Minibinder mutations against a replication protein A subunit

A leucine projects from a helix of the target, midway between a polar patch of asparagine, threonine and serine and a greasy patch of valine and methionine. The target is replication protein A 32 kDa subunit-B-like from Clupeocephala, possibly just one domain of it, and the binder is a 91-residue minibinder. Every complex here is a computed model, and every binding outcome is a prediction rather than a measurement.

Target sequence: MGSKGHNYSHSPRDTRAPEKGERFKGKSRISPCTVSQLLSASETKDVFLIGEAELFRVTLVGVIRRAVPSVTDIQYTLDDMTGPPLNVKQWIDLEETGLEELVIPCGAYVKVTGNLRSFQRRRTLLALCVRRIDDLNEITSHMLEVVQAHMLIGCPSPDTVLEVIRSCPDHEGISLQILMNRLRRLSQHDISRSLQFLIGEGHIFSTIDGNHFKSTYG

Starting binder: GKEEAIDRIVELLKKALKYNDETAEKLRRVLSFADEEDLADAVEELKEKIAAGEYEGLPGHPAGGLAYAIDNLEASHENASPLVRIFRRLL

The two are predicted to dock like this:
């Protein structure tokens, strides 16, 4: 079963400050993705979605299979082995540098950051940055980030669970049983996934046993 | 238990594929979403694959990790590695 509805990025964030921590989208502007996810994302009124998560700016890691330079841009195809190679367009300024210095050769591993667009029913990534990868750990690390981001798509907002944990006055933190009672609209599975995410990111920790949690930010 | 299985998988792959600490920590986080039964199966199957030399020559390479495992699924569903089964279930 392929990975569909993958969610947003939690890696490098845009440094702009319209996000005061109030809006979820503002904190997750760059989404680590696979080609398969980008090709499978739903599109409504120029918005691309995986589940309820909007894909605004994405990162991909893969191999350059074709590189076709022209006067205004370089057209690449990027293959991350999860689907058909993705069209990637990078605008260039030929008057400042030679084409050979700008073109990344076929067979090179790259990390691409860009904006997803649809032109004539073909999805294309408009690259903001294309750089070569020298450390193969970056490839594996990217795919692990994609899997982690996917695990959050079907879950209630981690902010909701975190808010309840932070509201508990007990010195030992809140128990899983009490958390489930306060979040009755959520399944135990959803709560457990949120807890695992919050622990992994360092927002909460287990206190007296594996069923009691407290916020790191106290 | 589950934490012991996760620890074992991470150590096996760090040794066999030379993952750096950052990648190993991300792997640990991803494995925390898997069921304990799947993790226990993965430990045993990884030991067998490492002993068979299936990861030799692939230090740090993604082919020994997620991307390589995904590519090999097109060849045979019956021979999918335990990690591929976990990751496809998570993806």
């Amino acid at each position: 079963m392929g990975s569909k509805g993958h969610n947003y990025s939690h890696s490098p964030r845009d440094t702009r400050a319209p996000e005061k921590g109030e809006r979820f989208k503002g904190k997750s502007r760059i989404s680590p993705c696979t080609v398969s996810q980008l090709l499978s994302a739903s599109e409504t009124k120029d918005v691309f979605l995986i589940g309820e998560a909007e894909l605004f700016r994405v990162t991909l890691v893969g191999v350059i299979r074709r590189a076709v330079p022209s006067v205004t841009d370089i057209q690449y195809t990027l293959d991350d082995m999860t689907g058909p190679p993705l069209n990637v367009k990078q605008w260039i300024d030929l008057e400042e540098t030679g084409l050979e210095e700008l073109v990344i050769p076929c067979g090179a591993y790259v990390k691409v950051t860009g904006n997803l667009r649809s032109f004539q029913r073909r999805r294309t990534l408009l690259a903001l940055c294309v750089r070569r990868i020298d450390d193969l750990n970056e490839i594996t690390s990217h795919m692990l980030e994609v899997v982690q981001a996917h695990m959050l798509i079907g879950c209630p907002s981690p902010d909701t669970v975190l808010e309840v944990i932070r509201s508990c006055p007990d010195h030992e933190g809140i128990s899983l049983q009490i958390l489930m009672n306060r979040l009755r609209r959520l399944s135990q599975h959803d709560i457990s996934r949120s807890l695992q995410f919050l622990i992994g990111e360092g927002h909460i920790f287990s206190t007296i046993d594996g069923n009691h949690f407290k916020s790191t930010y106290g | 238990g589950k934490e012991e299985a996760i620890d074992r998988i991470v150590e096996l792959l760090k040794k066999a594929l030379k993952y750096n600490d950052e990648t190993a920590e991300k792997l640990r986080r991803v494995l925390s979403f898997a069921d304990e039964e799947d993790l226990a199966d993965a430990v045993e199957e990884l030991k067998e694959k490492i002993a068979a030399g299936e990861y030799e020559g692939l230090p740090g390479h993604p082919a020994g990790g997620l991307a390589y495992a995904i590519d090999n699924l097109e060849a045979s569903h019956e021979n999918a590695s335990p990690l591929v089964r976990i990751f496809r279930r998570l993806l």

That leucine is the target's L144, and the binder's helix 2 lies over it with K26, L27 and V30. Toward the polar end, binder residues Y19 and T23 rest on T140, while N20 and T23 hydrogen bond to N137. Toward the greasy end, binder residues F33, L90 and L91 cover the target's V147 and M151. All mutations are in the binder, and each candidate is compared with the parent, the best design so far.

With F33E + F87H, the binder is predicted to bind the target less tightly. In helix 2, F33 lies against the target's M151. In the shifted pose, E33 instead hydrogen bonds to H189 and forms a salt bridge with R193, but sits near the like charge of D190. In helix 5, F87 only grazes L144, whereas H87 contacts V147, and binder L91 picks up H150. Trading a nonpolar contact for mixed electrostatics may be the cost, though neither mutation is tested alone.

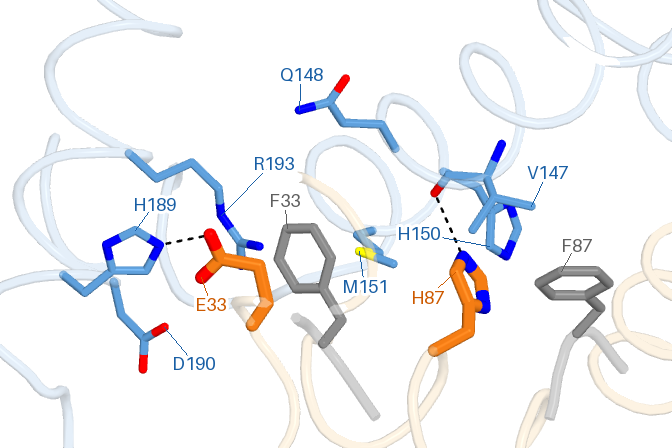
F33E + F87H near target V147, M151, H189, D190 and R193, with old side chains in gray, new ones in orange and target residues in blue. The close-ups each come from a single predicted structure, whose polar contacts are dashed; only those that persist from model to model count as bonds in the text.

The next model carries A69I, which appears to leave binding unaffected. Neither alanine nor the larger isoleucine holds a contact with the target from this helix 4 position. The pose shifts and binder F87 reaches V147, with no net predicted benefit, so the parent stays.

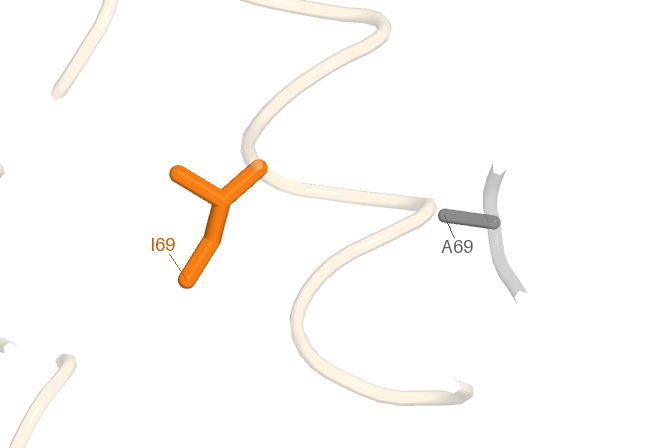
A69I, with the old binder laid onto the new pose and no target residue close enough to draw.

The predicted effect of K26P + F87I on binding is negative. From helix 2, K26 hydrogen bonds to the target's S141, lays its chain along L144 and forms a salt bridge with E145, while F87 is marginal to the interface. The candidate has no reliable placement on the target. Proline offers neither the charge nor the reach of lysine and tends to disrupt helices, making it a plausible culprit, but F87I may contribute.

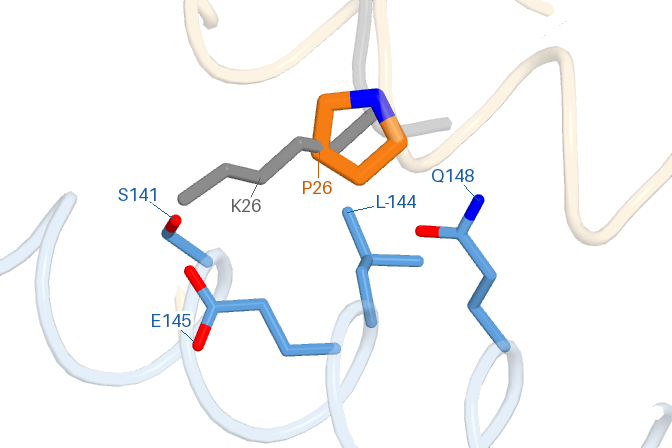
K26P beside target S141, L144, E145 and Q148, with the variant laid onto the earlier design's pose.

With V30F, the binder is expected to bind less tightly. V30, in helix 2, fits against the target's L144 and V147, and with phenylalanine the model cannot settle on a pose. Both side chains are nonpolar, so the likely problem is a ring too large for the space between the helices.

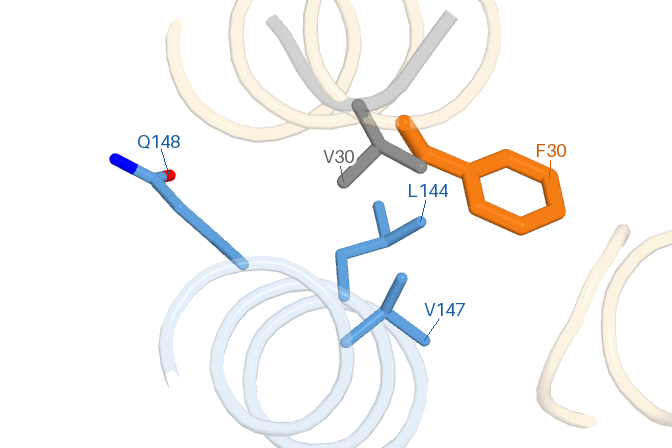
V30F beside target L144, V147 and Q148.

T23L is modeled next, and it appears to impair binding. This helix 2 threonine both hydrogen bonds to the target's N137 and presses against T140. The leucine candidate's placement is uncertain, but its side chain is bulkier and has no hydroxyl, which probably suits this polar patch poorly.

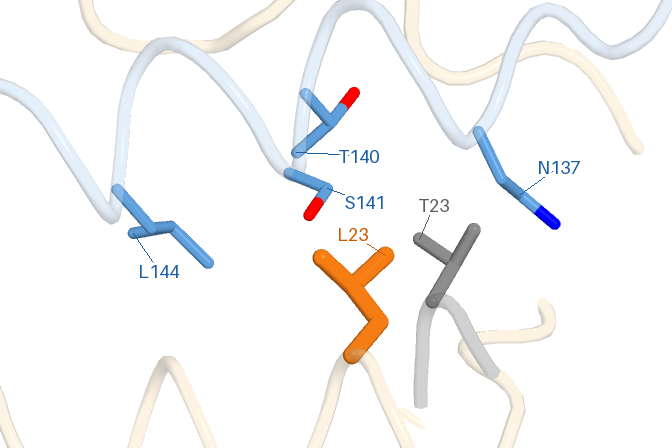
T23L among target N137, T140, S141 and L144.

The computed effect of T23N + K26N is negative, and there is no dependable pose to inspect. Asparagine keeps both helix 2 positions polar, but it lacks the branched shape that T23 sets against T140 and the charge that K26 offers E145. Polarity alone seems insufficient, although the loss cannot be divided between the mutations.

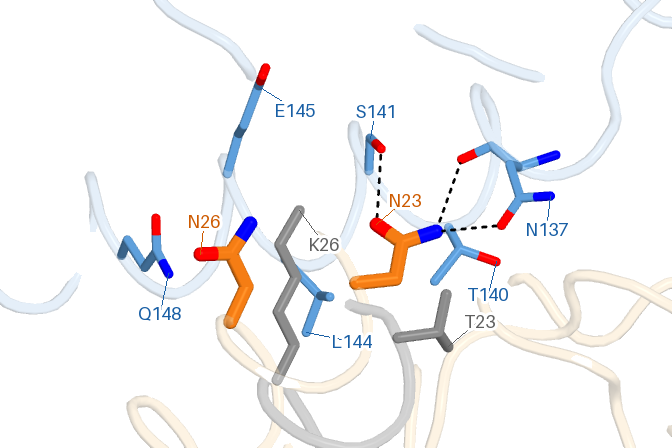
T23N + K26N along target N137, T140, S141, L144, E145 and Q148.

With Y19S, the binder is predicted to hold the target less tightly. Y19 sits in the loop before helix 2 and leans on the target's T140. Serine removes the ring and leaves the docking uncertain, suggesting that this end of the interface depends on the tyrosine's broad surface.

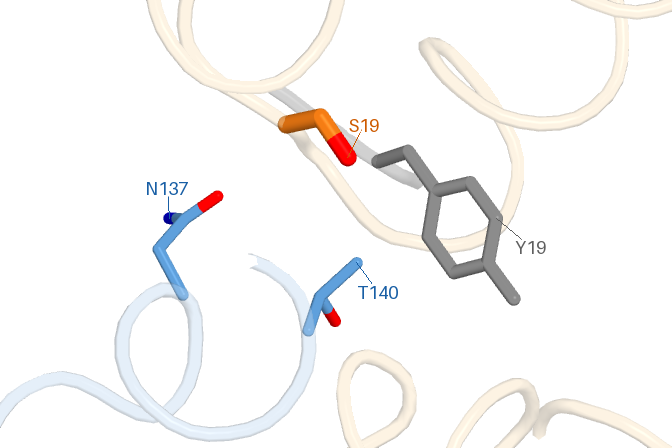
Y19S near target N137 and T140.

Modeling Y19V at the same loop position also indicates impaired binding. The pose moves, the contact with T140 is gone, and valine only brushes N137. A short nonpolar side chain apparently cannot stand in for the ring either.

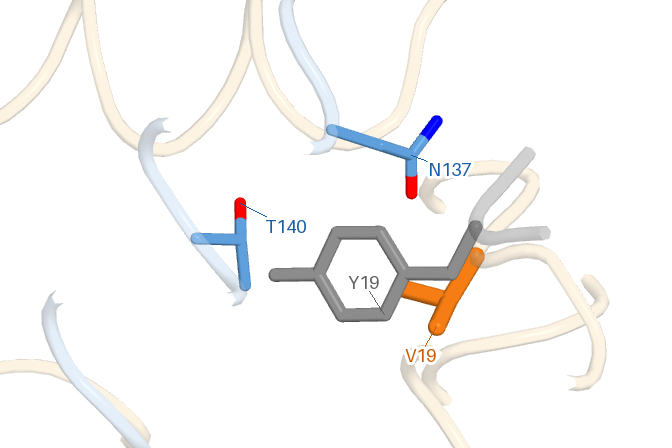
Y19V near target N137 and T140.

The predicted effect of P62Y is neutral. P62, in helix 4, has no lasting contact with the target, whereas Y62 reaches D80, M81, I139 and M143 in a shifted pose. There is evidently room for a ring, but the added contacts bring no computed gain, and the starting design remains the parent.

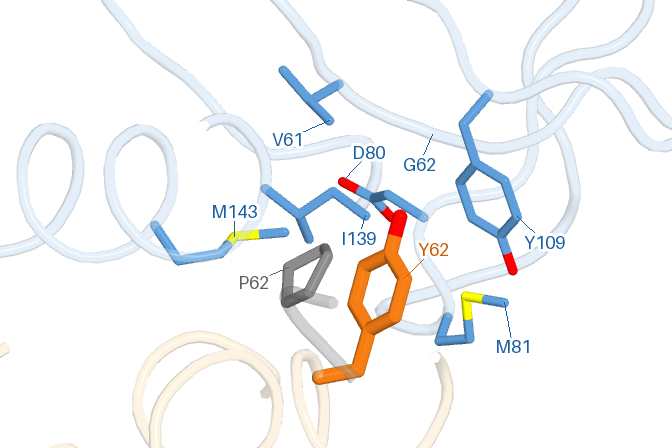
P62Y near target D80, M81, I139 and M143, with the old binder laid onto the new pose.

With R88E, the binder is predicted to bind more tightly. Neither arginine nor glutamate keeps a contact with the target from this helix 5 position. The pose shifts, and binder V30 adds Q148 to its neighbors. The charge reversal may act indirectly on how the binder sits, but local contacts do not explain the gain. R88E is carried forward in the new parent.

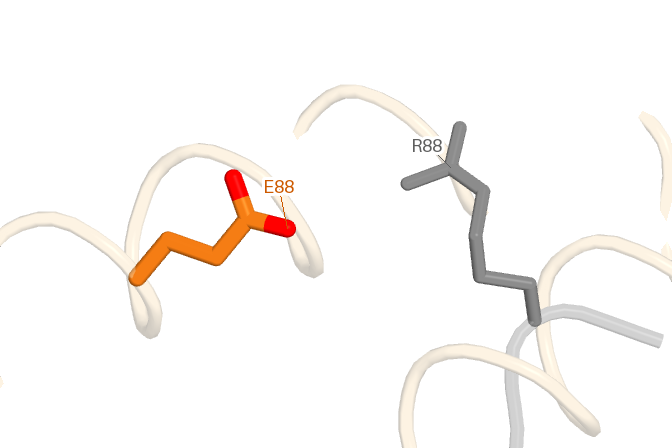
R88E, with the old binder laid onto the new pose and no target residue within drawing range.

V30Y is modeled on this parent, and it appears to impair binding severely. Like the helix 2 valine, Y30 touches the target's L144, V147 and Q148, and it adds hydrogen bonds to the backbone of L144 and Q148. The pose shifts, however. Taken with V30F, this suggests that an aromatic ring disturbs the fit between the helices by more than new hydrogen bonds can repay.

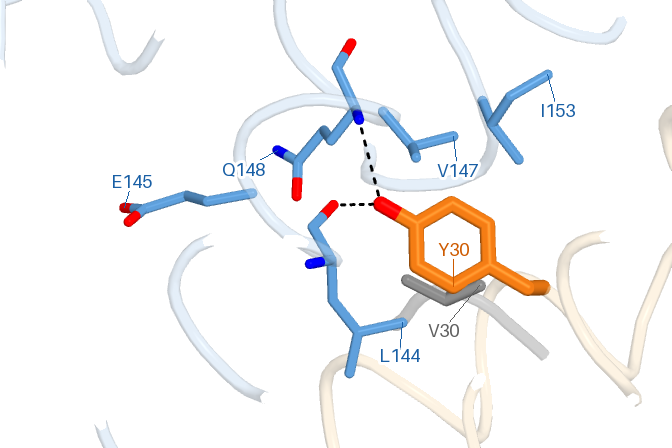
V30Y beside target L144, E145, V147, Q148 and I153.

The predicted effect of Y19R + L83Y is strongly negative, and the model finds no trustworthy pose. In the parent, the loop residue Y19 rests on T140, while L83 in helix 5 has no steady partner on the target. A flexible, charged arginine may replace the ring poorly, in line with the other losses at position 19, but L83Y could share the blame.

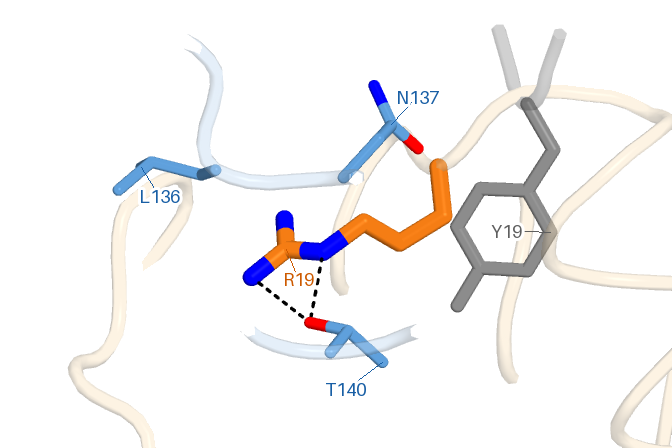
Y19R near target L136, N137 and T140.

With H61L + L90N, the binder is expected to bind less tightly. The loop residue H61 contacts the target's L136, whereas L61 merely skims T140 in an altered pose. In helix 5, L90 no longer holds a target contact in this parent, and N90 makes none. Losing L136 may matter, as may a polar substitution within the binder's own structure, and the pair does not distinguish these explanations.

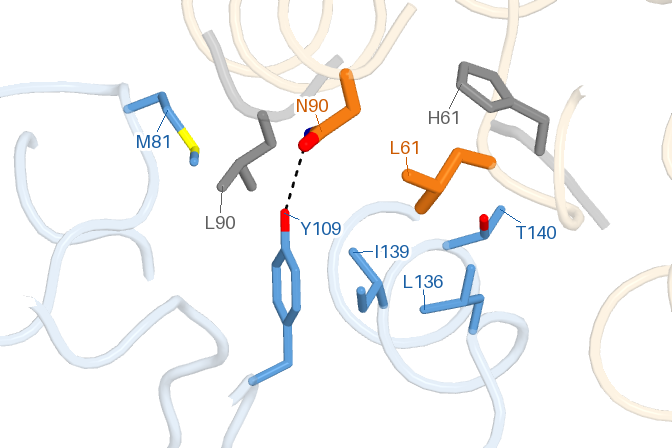
H61L + L90N with target M81, Y109, L136, I139 and T140, the old binder laid onto the new pose.

The next candidate models A69H, which appears to impair binding. The pose changes, yet neither residue engages the target from this helix 4 position, so contacts give no explanation. Isoleucine is tolerated here on the earlier parent, which hints that the polar ring, more than added size alone, is at issue.

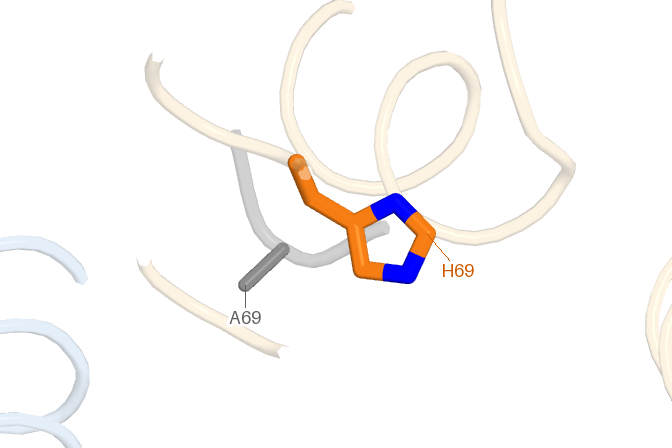
A69H, with the old binder laid onto the new pose and no target residue near enough to show.

The predicted effect of L66I + N72V is strongly positive. Both positions lie in helix 4. L66 scarcely reaches the target's M143 and L144, whereas I66 sits firmly against them, and position 72 stays off the target as either asparagine or valine. As the pose shifts, binder N79 gains a backbone hydrogen bond to H150, A80 meets M151 and P82 meets H150, while K26 loses its close fit against S141 but keeps the hydrogen bond. Isoleucine's branching may suit this nonpolar patch, and valine may alter the binder's internal fit, but neither earns the credit alone. Both join R88E in the new parent.

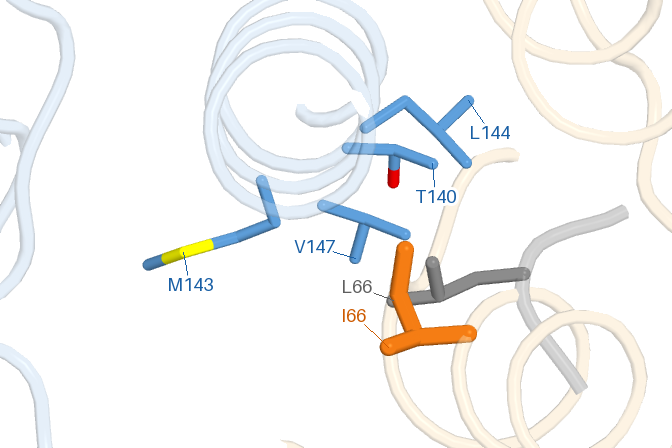
L66I beside target T140, M143, L144 and V147.

With K26R, the binder is predicted to bind just as tightly. Arginine preserves the hydrogen bond to S141, the contact with L144 and the salt bridge to E145 from helix 2, and it lies closer against S141. Elsewhere, binder N79 gains a contact with G154 and binder E22 loses its hydrogen bond to S141. Either long, positive side chain seems to serve, and the parent keeps lysine.

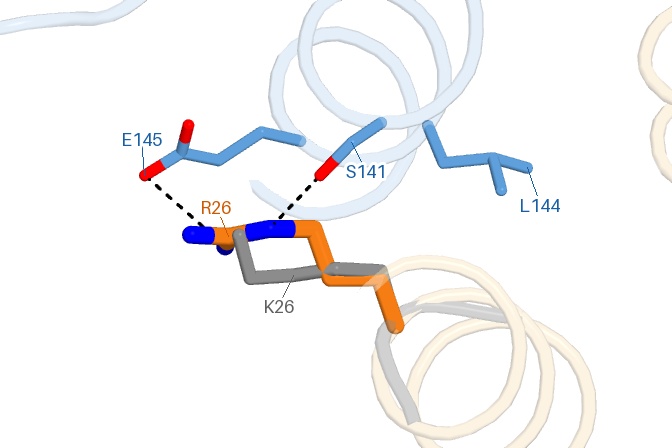
K26R beside target S141, L144 and E145, with the old binder laid onto the new pose.

I66M is modeled in helix 4, and it appears to impair binding. Methionine still contacts M143 and L144, and binder K26, H61 and P62 gain contacts with S141, L136 and M143, respectively. However, E22 loses its hydrogen bond to S141, A80 leaves M151 and P82 leaves H150. The compact isoleucine may seat the binder in a way that the longer, more flexible methionine does not.

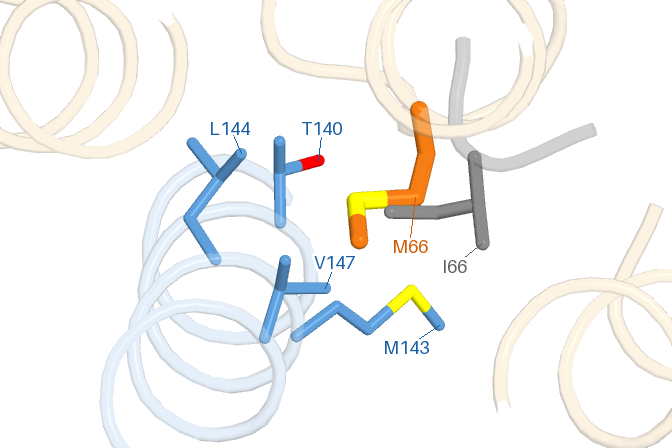
I66M beside target T140, M143, L144 and V147.

The best design overall is the starting binder with L66I + N72V + R88E. It is predicted to bind far better than the start, and its interface is modeled with confidence.

Final binder: GKEEAIDRIVELLKKALKYNDETAEKLRRVLSFADEEDLADAVEELKEKIAAGEYEGLPGHPAGGIAYAIDVLEASHENASPLVRIFERLL

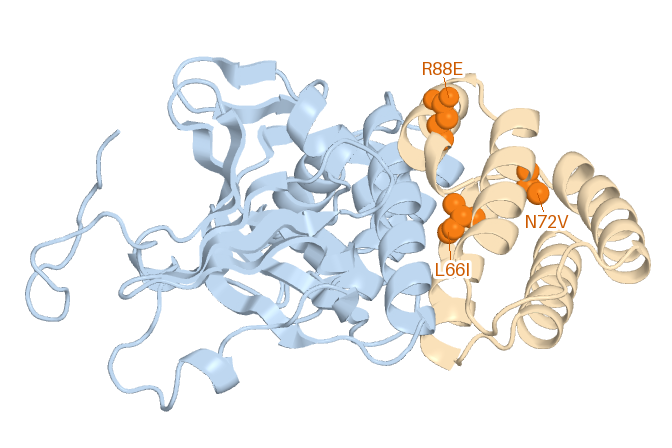
The final complex, with the target in pale blue, the binder in pale orange and the side chains that differ from the start as orange spheres.

For this target, the predictions favor a close nonpolar fit around M143, L144 and V147. Binder L27, V30, I66 and F87 supply it in the final model, with the preference for compact, branched side chains clearest at 30 and also suggested at 66. Further along, F33 covers the target's M151 and L152, while binder L73, H77 and A80 also gather around M151 and N79, P82 and L83 meet H150. These last contacts are features of the model more than individually tested requirements.

At the polar end, the predictions favor tyrosine at 19 against T140, threonine at 23 to hydrogen bond with N137, and lysine or arginine at 26 to reach S141 and E145. They also favor keeping E88 and, alongside I66, V72, although neither has a steady target contact. They argue against aromatic rings at 30, small replacements at 19, leucine at 23, methionine at 66 and histidine at 69, and less certainly against short or helix-breaking residues at 26 and an acid at 33. Extra contacts do not by themselves improve predicted binding, and the models seem to reward side chains that let the whole binder sit well along the target helix.